# Antibody contacts on an S4 domain-containing protein

The target, an RNA-binding S4 domain-containing protein, posed a problem of sparse grip. It is small, rich in glycine and alanine, and dotted with charges of both signs. An antibody Fv had to bury enough of this surface while compensating any polar groups it took out of water. All structures and outcomes described here were predicted by a model, and none was checked by experiment.

Target sequence: MAHPDGAASDVPIRDASIRLGQFLKLAGLIDSGADAKSVISDGLVRVNGDVETRRGRQLRGGDVVVFDGRGARVTAG

Starting Fv: VH: QVQLVQSGAEVKKPGASVKVSCKASGYTFTDYLLHWVRQAPGQGLEWIGEFWIEFDNQNYNEKFKSKATMTVDTSTNTAYMELSSLRSEDTAVYYCASTENLDWWMGFDYWGQGTLVTVSS VL: DIQMTQSPSSLSASVGDRVTITCSASSSLSGKYWYQQKPGKAPKLLIYDTSKLQSGVPSRFSGSGSGTDYTFTISSLQPEDIATYYCQQGIGIPPTFGQGTKVEIK

The two are predicted to dock like this:
Amino acid sequence: MAHPDGAASDVPIRDASIRLGQFLKLAGLIDSGADAKSVISDGLVRVNGDVETRRGRQLRGGDVVVFDGRGARVTAG
Amino acid sequence: QVQLVQSGAEVKKPGASVKVSCKASGYTFTDYLLHWVRQAPGQGLEWIGEFWIEFDNQNYNEKFKSKATMTVDTSTNTAYMELSSLRSEDTAVYYCASTENLDWWMGFDYWGQGTLVTVSS
Amino acid sequence: DIQMTQSPSSLSASVGDRVTITCSASSSLSGKYWYQQKPGKAPKLLIYDTSKLQSGVPSRFSGSGSGTDYTFTISSLQPEDIATYYCQQGIGIPPTFGQGTKVEIK
Repeated sequence: MAHPDGAASDVPIRDASIRLGQFLKLAGLIDSGADAKSVISDGLVRVNGDVETRRGRQLRGGDVVVFDGRGARVTAG
Repeated sequence: QVQLVQSGAEVKKPGASVKVSCKASGYTFTDYLLHWVRQAPGQGLEWIGEFWIEFDNQNYNEKFKSKATMTVDTSTNTAYMELSSLRSEDTAVYYCASTENLDWWMGFDYWGQGTLVTVSS
Repeated sequence: DIQMTQSPSSLSASVGDRVTITCSASSSLSGKYWYQQKPGKAPKLLIYDTSKLQSGVPSRFSGSGSGTDYTFTISSLQPEDIATYYCQQGIGIPPTFGQGTKVEIK
């Protein structure tokens, strides 16, 4: 039986790109009170499988962000 | 139906190399991560590395960077792991495992049956 | 790297007993998982995201926890639950497993 919670988490963005720190909040990958800067700089966030330490990393449609066992894919809005 | 089918057991001498295969079926190969995990006899599980197939990107456990080389062949939906310079302490069952959905991290949901690699004189 | 300390290393219990296994992590930010492994078989995922039950897994299995500490519970131990159980934290950097808890029937 397929996993009901295994569906892709697609998160549309308004523009052609979004900064990583903004996307973590938009996608709900961090709580509203969590510090995106610290989790990113501590190397806890991956983009397309790579550890990313730059909060300003630009993300585009198709990119996948993972934090704390949760993932989201950027999609066009 | 998702299946990960691994190559058969191998017996090798110290210093040799071995290549273990893991053929995937029942899902779109490039939409998933493929992991390698080993388990020495009577021991726990050690993660070797992962292959982000969609992005052709790999991450290794630092302990295994000089030991293991992971590759994939998307035309046959097969992942490979080559172990070099084998020593007796590399004797273990080697598993491939996949994460069912790239966009939802659900752990290692599907596992191959394991490949026993025995390294002895 | 995240360190995982799993307790106990083994236990014996009777059919119908409540069994609890604990796992303590050095960091609270990784995904949390529980696996069952029977002799000669690959591990099987039971619990993901701390407390979510994998499809097809009996409801007597559960997980809970917060921060660095989390638990796995079998509410009523059955004979088919004889196995070694592993906690796991993190996906891909590097994921680490607890050393395992062997569960036996008295």

Numbering runs sequentially along each chain. Antibody residues are labelled heavy or light, and all others belong to the target. Each step was compared with the baseline, the best design up to that point.

## The heavy loops and light CDR-L1

Step 1 introduced heavy F55V in CDR-H2. The starting design had no reliable pose, so heavy Phe55 had no assignable partners. The predicted effect was negative. The variant could not be placed either, which left the result without a structural explanation.

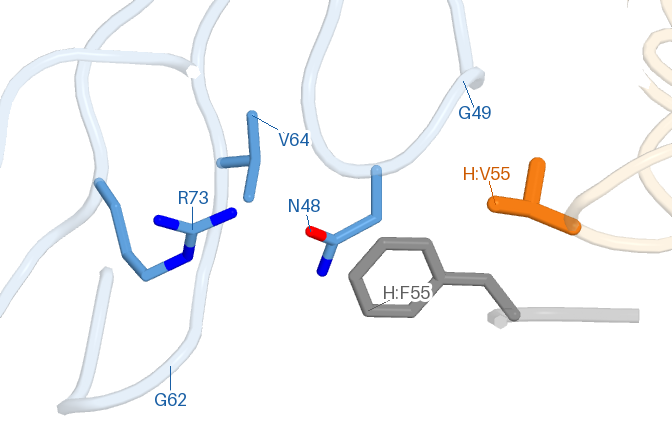
Heavy F55V with target Asn48, Val64 and Arg73; in close-ups the old side chain is gray, the new one orange and target residues blue. The close-ups each come from a single predicted structure, whose polar contacts are dashed; a bond that most other predictions lack is treated as absent in the text.

Step 2 combined heavy E50D and N59H with light Y33L, again at positions with no known contacts. The modelled interaction got weaker. The pose remained uncertain, and the starting design stayed the baseline.

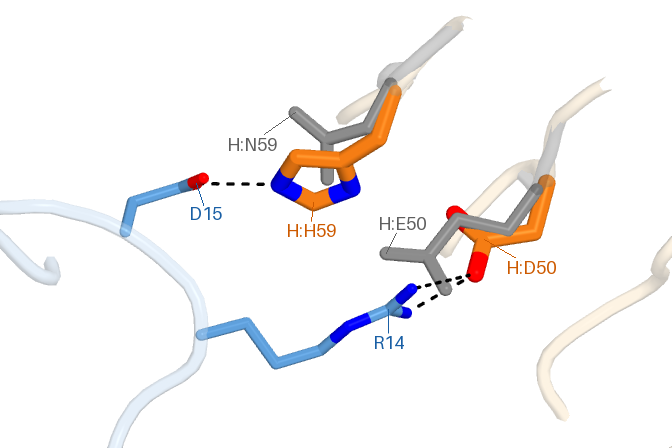
Heavy N59H and E50D with target Arg14 and Asp15, the old binder laid onto the new pose.

Step 3 made heavy D103Y and G107K in CDR-H3, plus light G31S, in the same unplaced Fv. A large predicted gain followed, and this became the baseline. In a now well-defined pose, heavy Tyr103 lay against His3 and Arg70 and hydrogen-bonded to Gly71, backbone to backbone. Heavy Lys107 had no stable partner, and light Ser31 grazed Asp68. Trading a carboxylate for a ring may have made the loop easier to bury, although no mutation was tested alone.

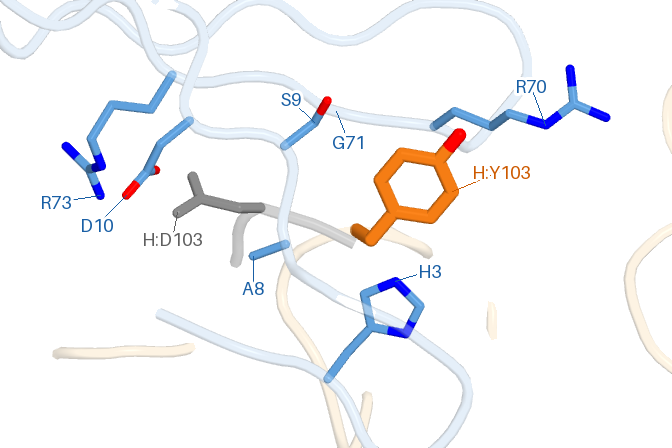
Heavy D103Y with target His3, Arg70 and Gly71.

## CDR-H2 and its neighbours

Step 4 paired heavy F55Y with heavy W105L. Heavy Phe55 had rested on Asn48 and Val64, while heavy Trp105 had covered Val66 and made a backbone hydrogen bond with Gly69. The modelled interface deteriorated sharply, and the pose was no longer reliable. Either a hydroxyl near the valine or the loss of the broad indole could have been responsible.

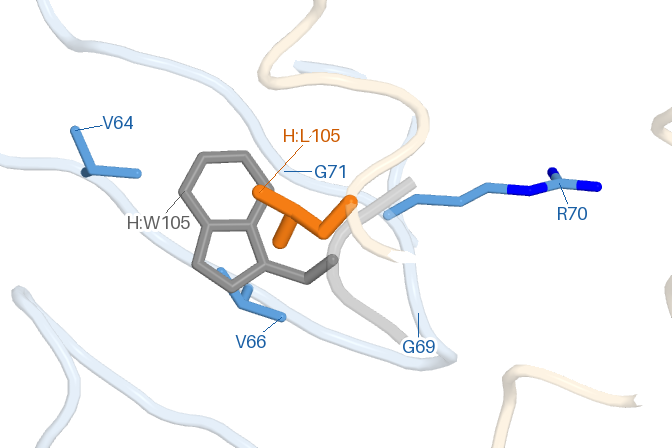
Heavy W105L with target Val66, Gly69 and Arg70.

Step 5 introduced heavy E50A and N57E. Heavy Glu50 had formed a salt bridge with Arg46; heavy Asn57 had lain against Gly49 and hydrogen-bonded to Asp50 and the Asn48 backbone. The predicted loss was large, with no dependable pose remaining. Both mutations plausibly worked against the local charges, removing an arginine's partner and placing an acid beside an aspartate.

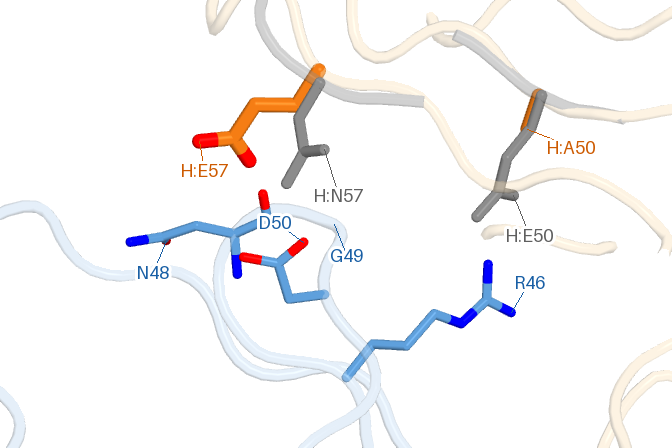
Heavy N57E and E50A with target Arg46 and Asp50, the variant laid onto the earlier pose.

Step 6 combined heavy F55Y and N59F with light S30H. Heavy Phe55 had contacted Asn48 and Val64, heavy Asn59 had hydrogen-bonded to the Gly49 backbone, and light Ser30 had brushed Asp68. The modelled interaction became much weaker, and the Fv could not be placed. A phenyl ring cannot reproduce the amide's hydrogen bond, but heavy F55Y, shared with step 4, was also suspect.

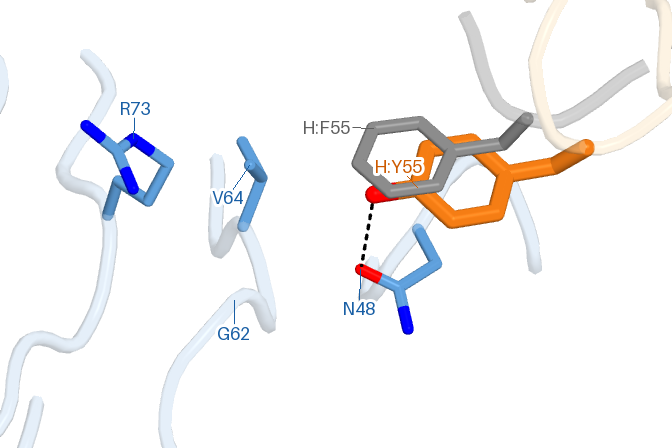
Heavy F55Y with target Asn48, Gly62 and Val64.

Step 7 made heavy D31F, W52T and F55L. Heavy Asp31 had lacked a stable contact, whereas heavy Trp52 had spanned Asn48, Gly49, Val64 and Val66 alongside heavy Phe55. The predicted effect was strongly negative, and the pose again became uncertain. Shrinking both aromatics probably left the valines poorly covered.

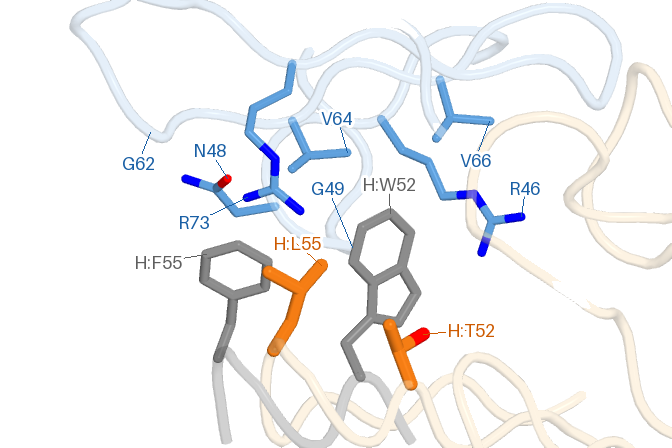
Heavy F55L and W52T with target Asn48, Val64 and Val66.

## CDR-H3 and the surrounding loops

Step 8 introduced heavy M106L and light G90F. Heavy Met106 had only skimmed Gly69, and light Gly90 had skimmed Asp68 and Gly69. The modelled interface improved, and both mutations were kept. Heavy Leu106 settled on Val66 and Gly69, and both new residues made backbone hydrogen bonds with Gly69. Light Ser31 gained a hydrogen bond to Asp68, and light Ile91 reached Leu44 and Phe67. Heavy Tyr103 and Trp104 left Arg70, and heavy Trp105 left Val66. The pair seemed to seat the Fv more closely around the Gly69 turn.

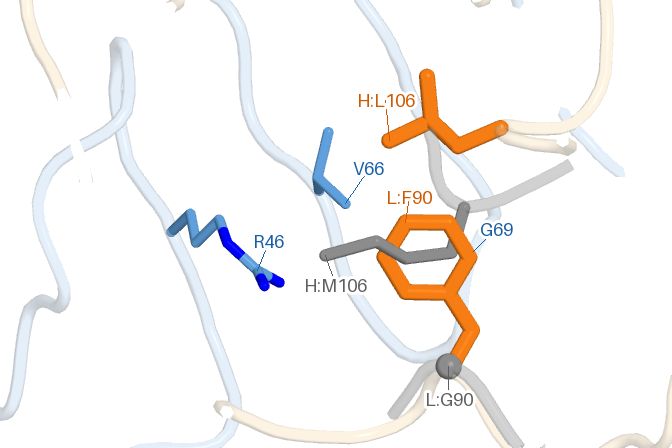
Heavy M106L and light G90F with target Val66 and Gly69, the old binder laid onto the new pose.

Step 9 combined heavy L102F, Y103N and L106F. Heavy Leu102 had grazed Arg73, heavy Tyr103 now lay on Ser9, and heavy Leu106 held Val66 and Gly69. The predicted effect was neutral, so the baseline stood. Heavy Phe106 reproduced the leucine's contacts, including the backbone bond, while heavy Phe102 and Asn103 found no lasting partners. Apparently either hydrophobic side chain could serve at heavy 106, and the ring at heavy 103 was dispensable in this context.

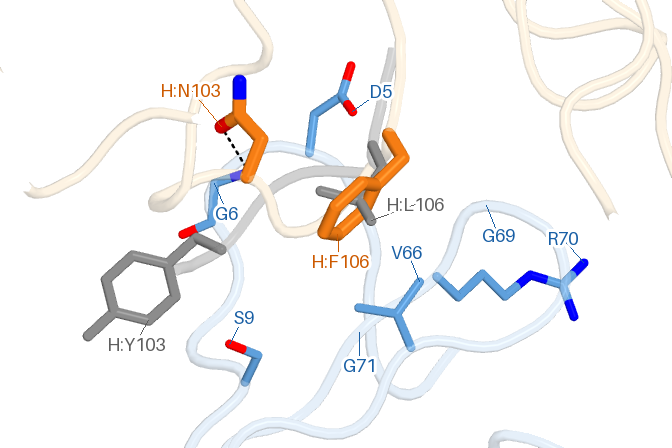
Heavy Y103N and L106F with target Ser9, Val66 and Gly69.

Step 10 tested heavy N57K alone, replacing the amide that had bonded to Asp50 and the Asn48 backbone and touched Gly49. The modelled interaction was essentially unchanged, and the mutation was not kept. Heavy Lys57 lay along Gly49 and Asp50 and formed a salt bridge with the latter, which presumably offset the lost hydrogen bonds.

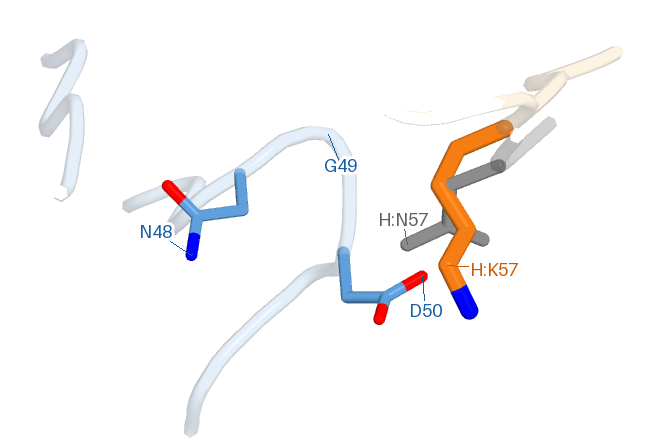
Heavy N57K with target Asn48, Gly49 and Asp50.

Step 11 enlarged two rings with heavy Y103W and light Y33W. Heavy Tyr103 had rested on Ser9, and light Tyr33 had brushed Asp68 and Gly69. There was no clear predicted gain or loss, and the baseline remained. Light Trp33 pressed on Gly69 and light Asp49 paired with Arg70, but heavy Trp103 only skimmed His3, Ser9 and Gly71. These changes may have cancelled out.

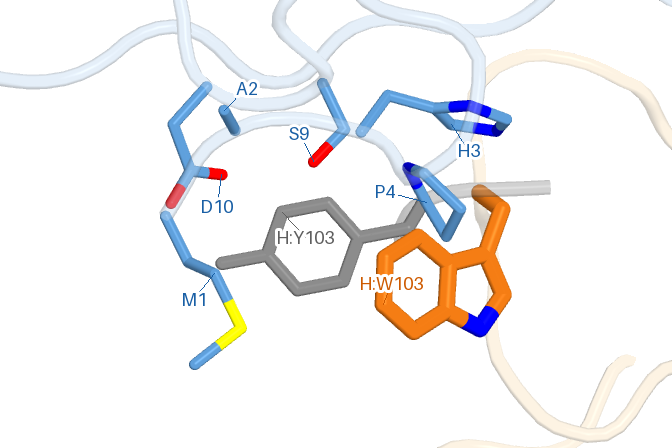
Heavy Y103W with target His3, Ser9 and Asp10.

Step 12 made heavy F55L and L102G, where the phenylalanine had covered Asn48 and Val64 and the leucine had grazed Arg73. A large predicted loss resulted. Heavy Leu55 kept the same partners, and heavy Gly102 had none. The pose shifted, with heavy Tyr103 leaving Ser9 and light Phe90 meeting Gly69. The contacts explained little; glycine may have loosened CDR-H3, or leucine may have fitted less snugly.

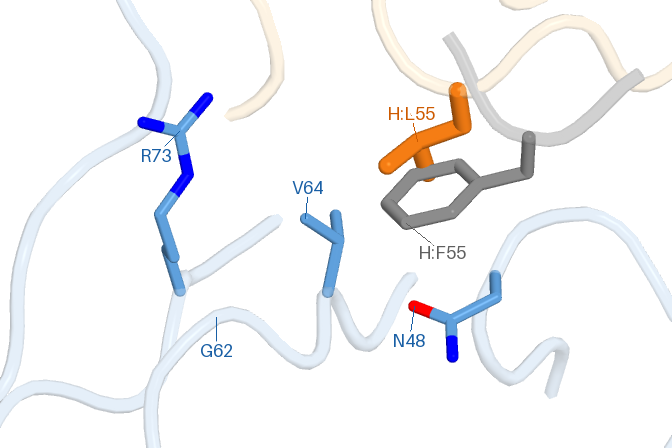
Heavy F55L with target Asn48 and Val64.

Step 13 changed the same leucine beside Arg73 with heavy L102R alone. The modelled interaction got stronger, giving a new baseline. Heavy Arg102 formed a salt bridge with Asp10, despite approaching the like charge of Arg73. Heavy Trp104 regained Arg70, and heavy Trp105 moved from Arg70 to Val64 and Val66. Arginine probably helped by reaching an acid with which leucine, phenylalanine and glycine could not pair.

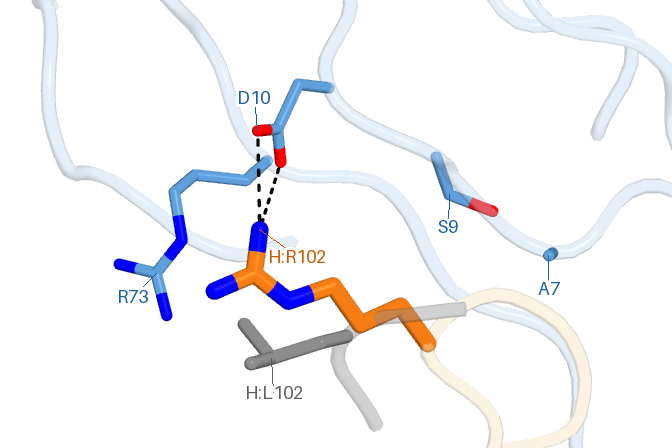
Heavy L102R with target Ser9, Asp10 and Arg73.

Step 14 combined heavy E100N and N101T with light S30Y. Neither heavy residue had held a stable contact, and light Ser30 had only brushed Asp68. The predicted effect was strongly positive, and all three mutations were carried forward. In a shifted pose, light Tyr30 lay on Phe67 and Asp68, heavy Thr101 hydrogen-bonded to Arg73, and the backbones of heavy Thr101 and Arg102 bonded to Ser9. Heavy Tyr103 reached Gly6, while heavy Asn100 stayed free. Heavy Trp52 lost Arg46 and Asn48, and heavy Asn57 lost its packing on Gly49. The new aromatic contact and the bonds to Ser9 may both have contributed.

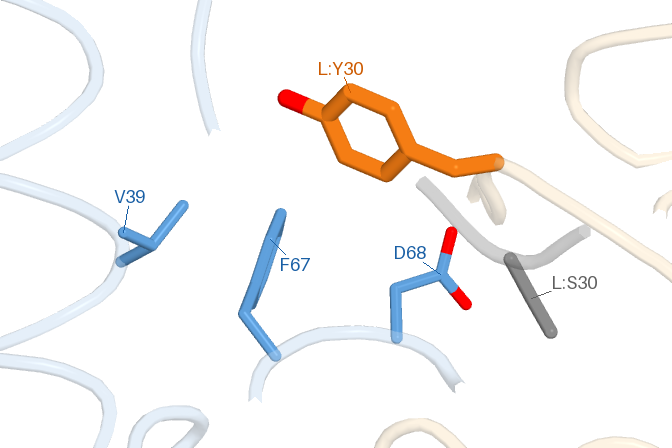
Light S30Y with target Val39, Phe67 and Asp68.

## The light-chain rim and heavy-chain contacts

Step 15 introduced light Y33S and S55T. Light Tyr33 had made only glancing contact with Gly69, as had light Ser55 with Asp5. The modelled interface deteriorated markedly, and the baseline stood. Neither replacement held the target. Light Phe90 gained packing on Gly69, but heavy Thr101 lost its bonds to Ser9 and Arg73, and heavy Arg102 lost its backbone pairing with Ser9. These distant effects suggested that the light Tyr33 ring might help support CDR-H3.

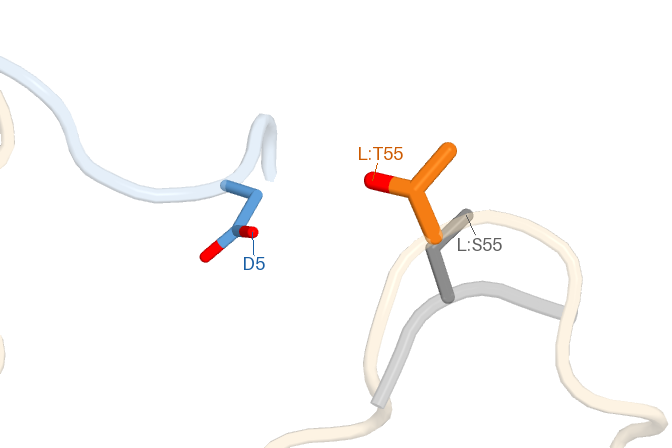
Light S55T with target Asp5.

Step 16 made heavy N57W with light S31H and Y48G. Heavy Asn57 had hydrogen-bonded to Asn48 and Asp50, light Ser31 had bonded to the backbone and side chain of Asp68, and light Tyr48, in the framework, had rested on Asp5. The modelled interaction was far weaker, with no trustworthy pose. Crowding two polar sites and removing a framework ring were all plausible causes.

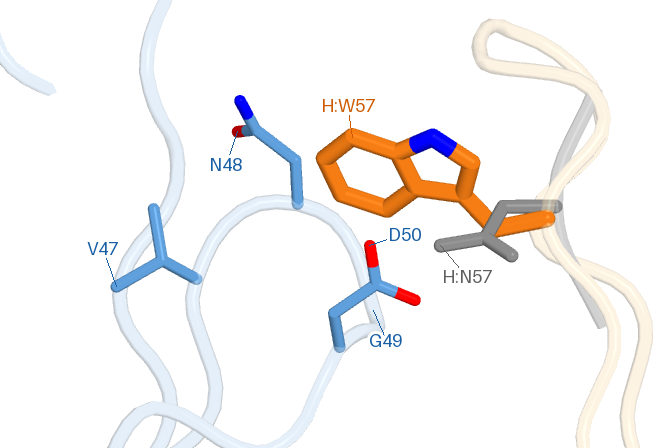
Heavy N57W with target Asn48, Gly49 and Asp50, the variant laid onto the earlier pose.

Step 17 paired heavy N59D and W105Y. Heavy Asn59 had bonded to the Gly49 backbone; heavy Trp105 now lay against His3 and Arg70 and bonded to the His3 backbone. The result was a predicted loss. Heavy Asp59 exchanged the backbone bond for a salt bridge with Arg46, and heavy Tyr105 kept His3 but not Arg70. Heavy Trp52 regained Asn48, and light Tyr48 switched from packing on Asp5 to hydrogen-bonding with it. The new bridge may have added little because heavy Glu50 already paired with Arg46.

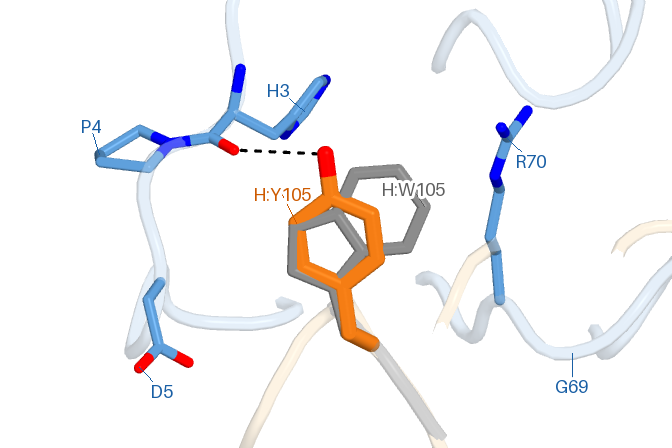
Heavy W105Y with target His3, Gly69 and Arg70.

## The whole interface

The best design was that of step 14, a large predicted gain over the start with a confidently modelled interface. It carried heavy E100N, N101T, L102R, D103Y, M106L and G107K, and light S30Y, G31S and G90F.

Final Fv: VH: QVQLVQSGAEVKKPGASVKVSCKASGYTFTDYLLHWVRQAPGQGLEWIGEFWIEFDNQNYNEKFKSKATMTVDTSTNTAYMELSSLRSEDTAVYYCASTNTRYWWLKFDYWGQGTLVTVSS VL: DIQMTQSPSSLSASVGDRVTITCSASSSLYSKYWYQQKPGKAPKLLIYDTSKLQSGVPSRFSGSGSGTDYTFTISSLQPEDIATYYCQQFIGIPPTFGQGTKVEIK

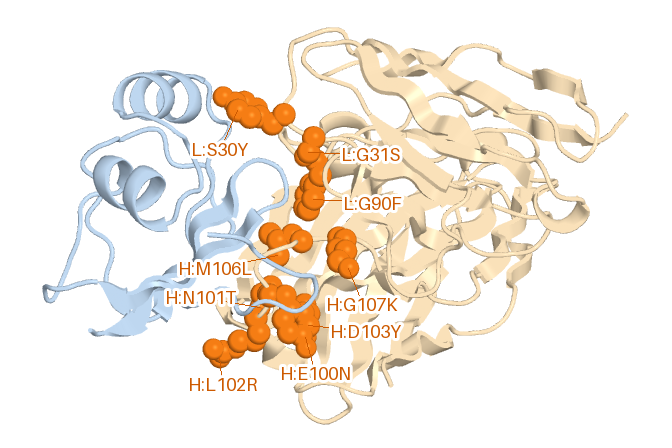
The final complex, with the target pale blue, the binder pale orange and side chains that differ from the start as orange spheres.

The predictions favored a hydrophobic CDR-H3 tip fastened by backbone hydrogen bonds. Heavy Trp104, never mutated, lay among His3, Ala7, Ala27 to Leu29 and Arg70 to Ala72, bonding to Ala7 and Gly71. Beside it, they favored tryptophan at heavy 105, and leucine or phenylalanine at heavy 106 over Val66 and Gly69. Heavy Thr101 and Arg102 held Ser9, although the arginine's bridge to Asp10 did not persist. Heavy 103 was comparatively tolerant.

Around this centre, the models favored aromatics at heavy 52 and 55 over the valines, and tyrosine at light 30 against Phe67, which light Ile91 also touched. Polar sites suited amides at heavy 57 and 59, with lysine acceptable at the former, and a small hydroxyl at light 31 for Asp68. Charges were paired: heavy Glu50 with Arg46, heavy Glu54 with Arg73, heavy Lys107 with Asp5, and light Asp49 with Arg70.

Mostly on the evidence of combined mutations, the predictions argued against shrinking the aromatics at heavy 52, 55 and 105 or light 33 and 48. They also disfavored tyrosine at heavy 55, glycine at heavy 102, an acid facing Asp50, and bulky rings in place of the small hydrogen-bonding residues at heavy 57, heavy 59 and light 31.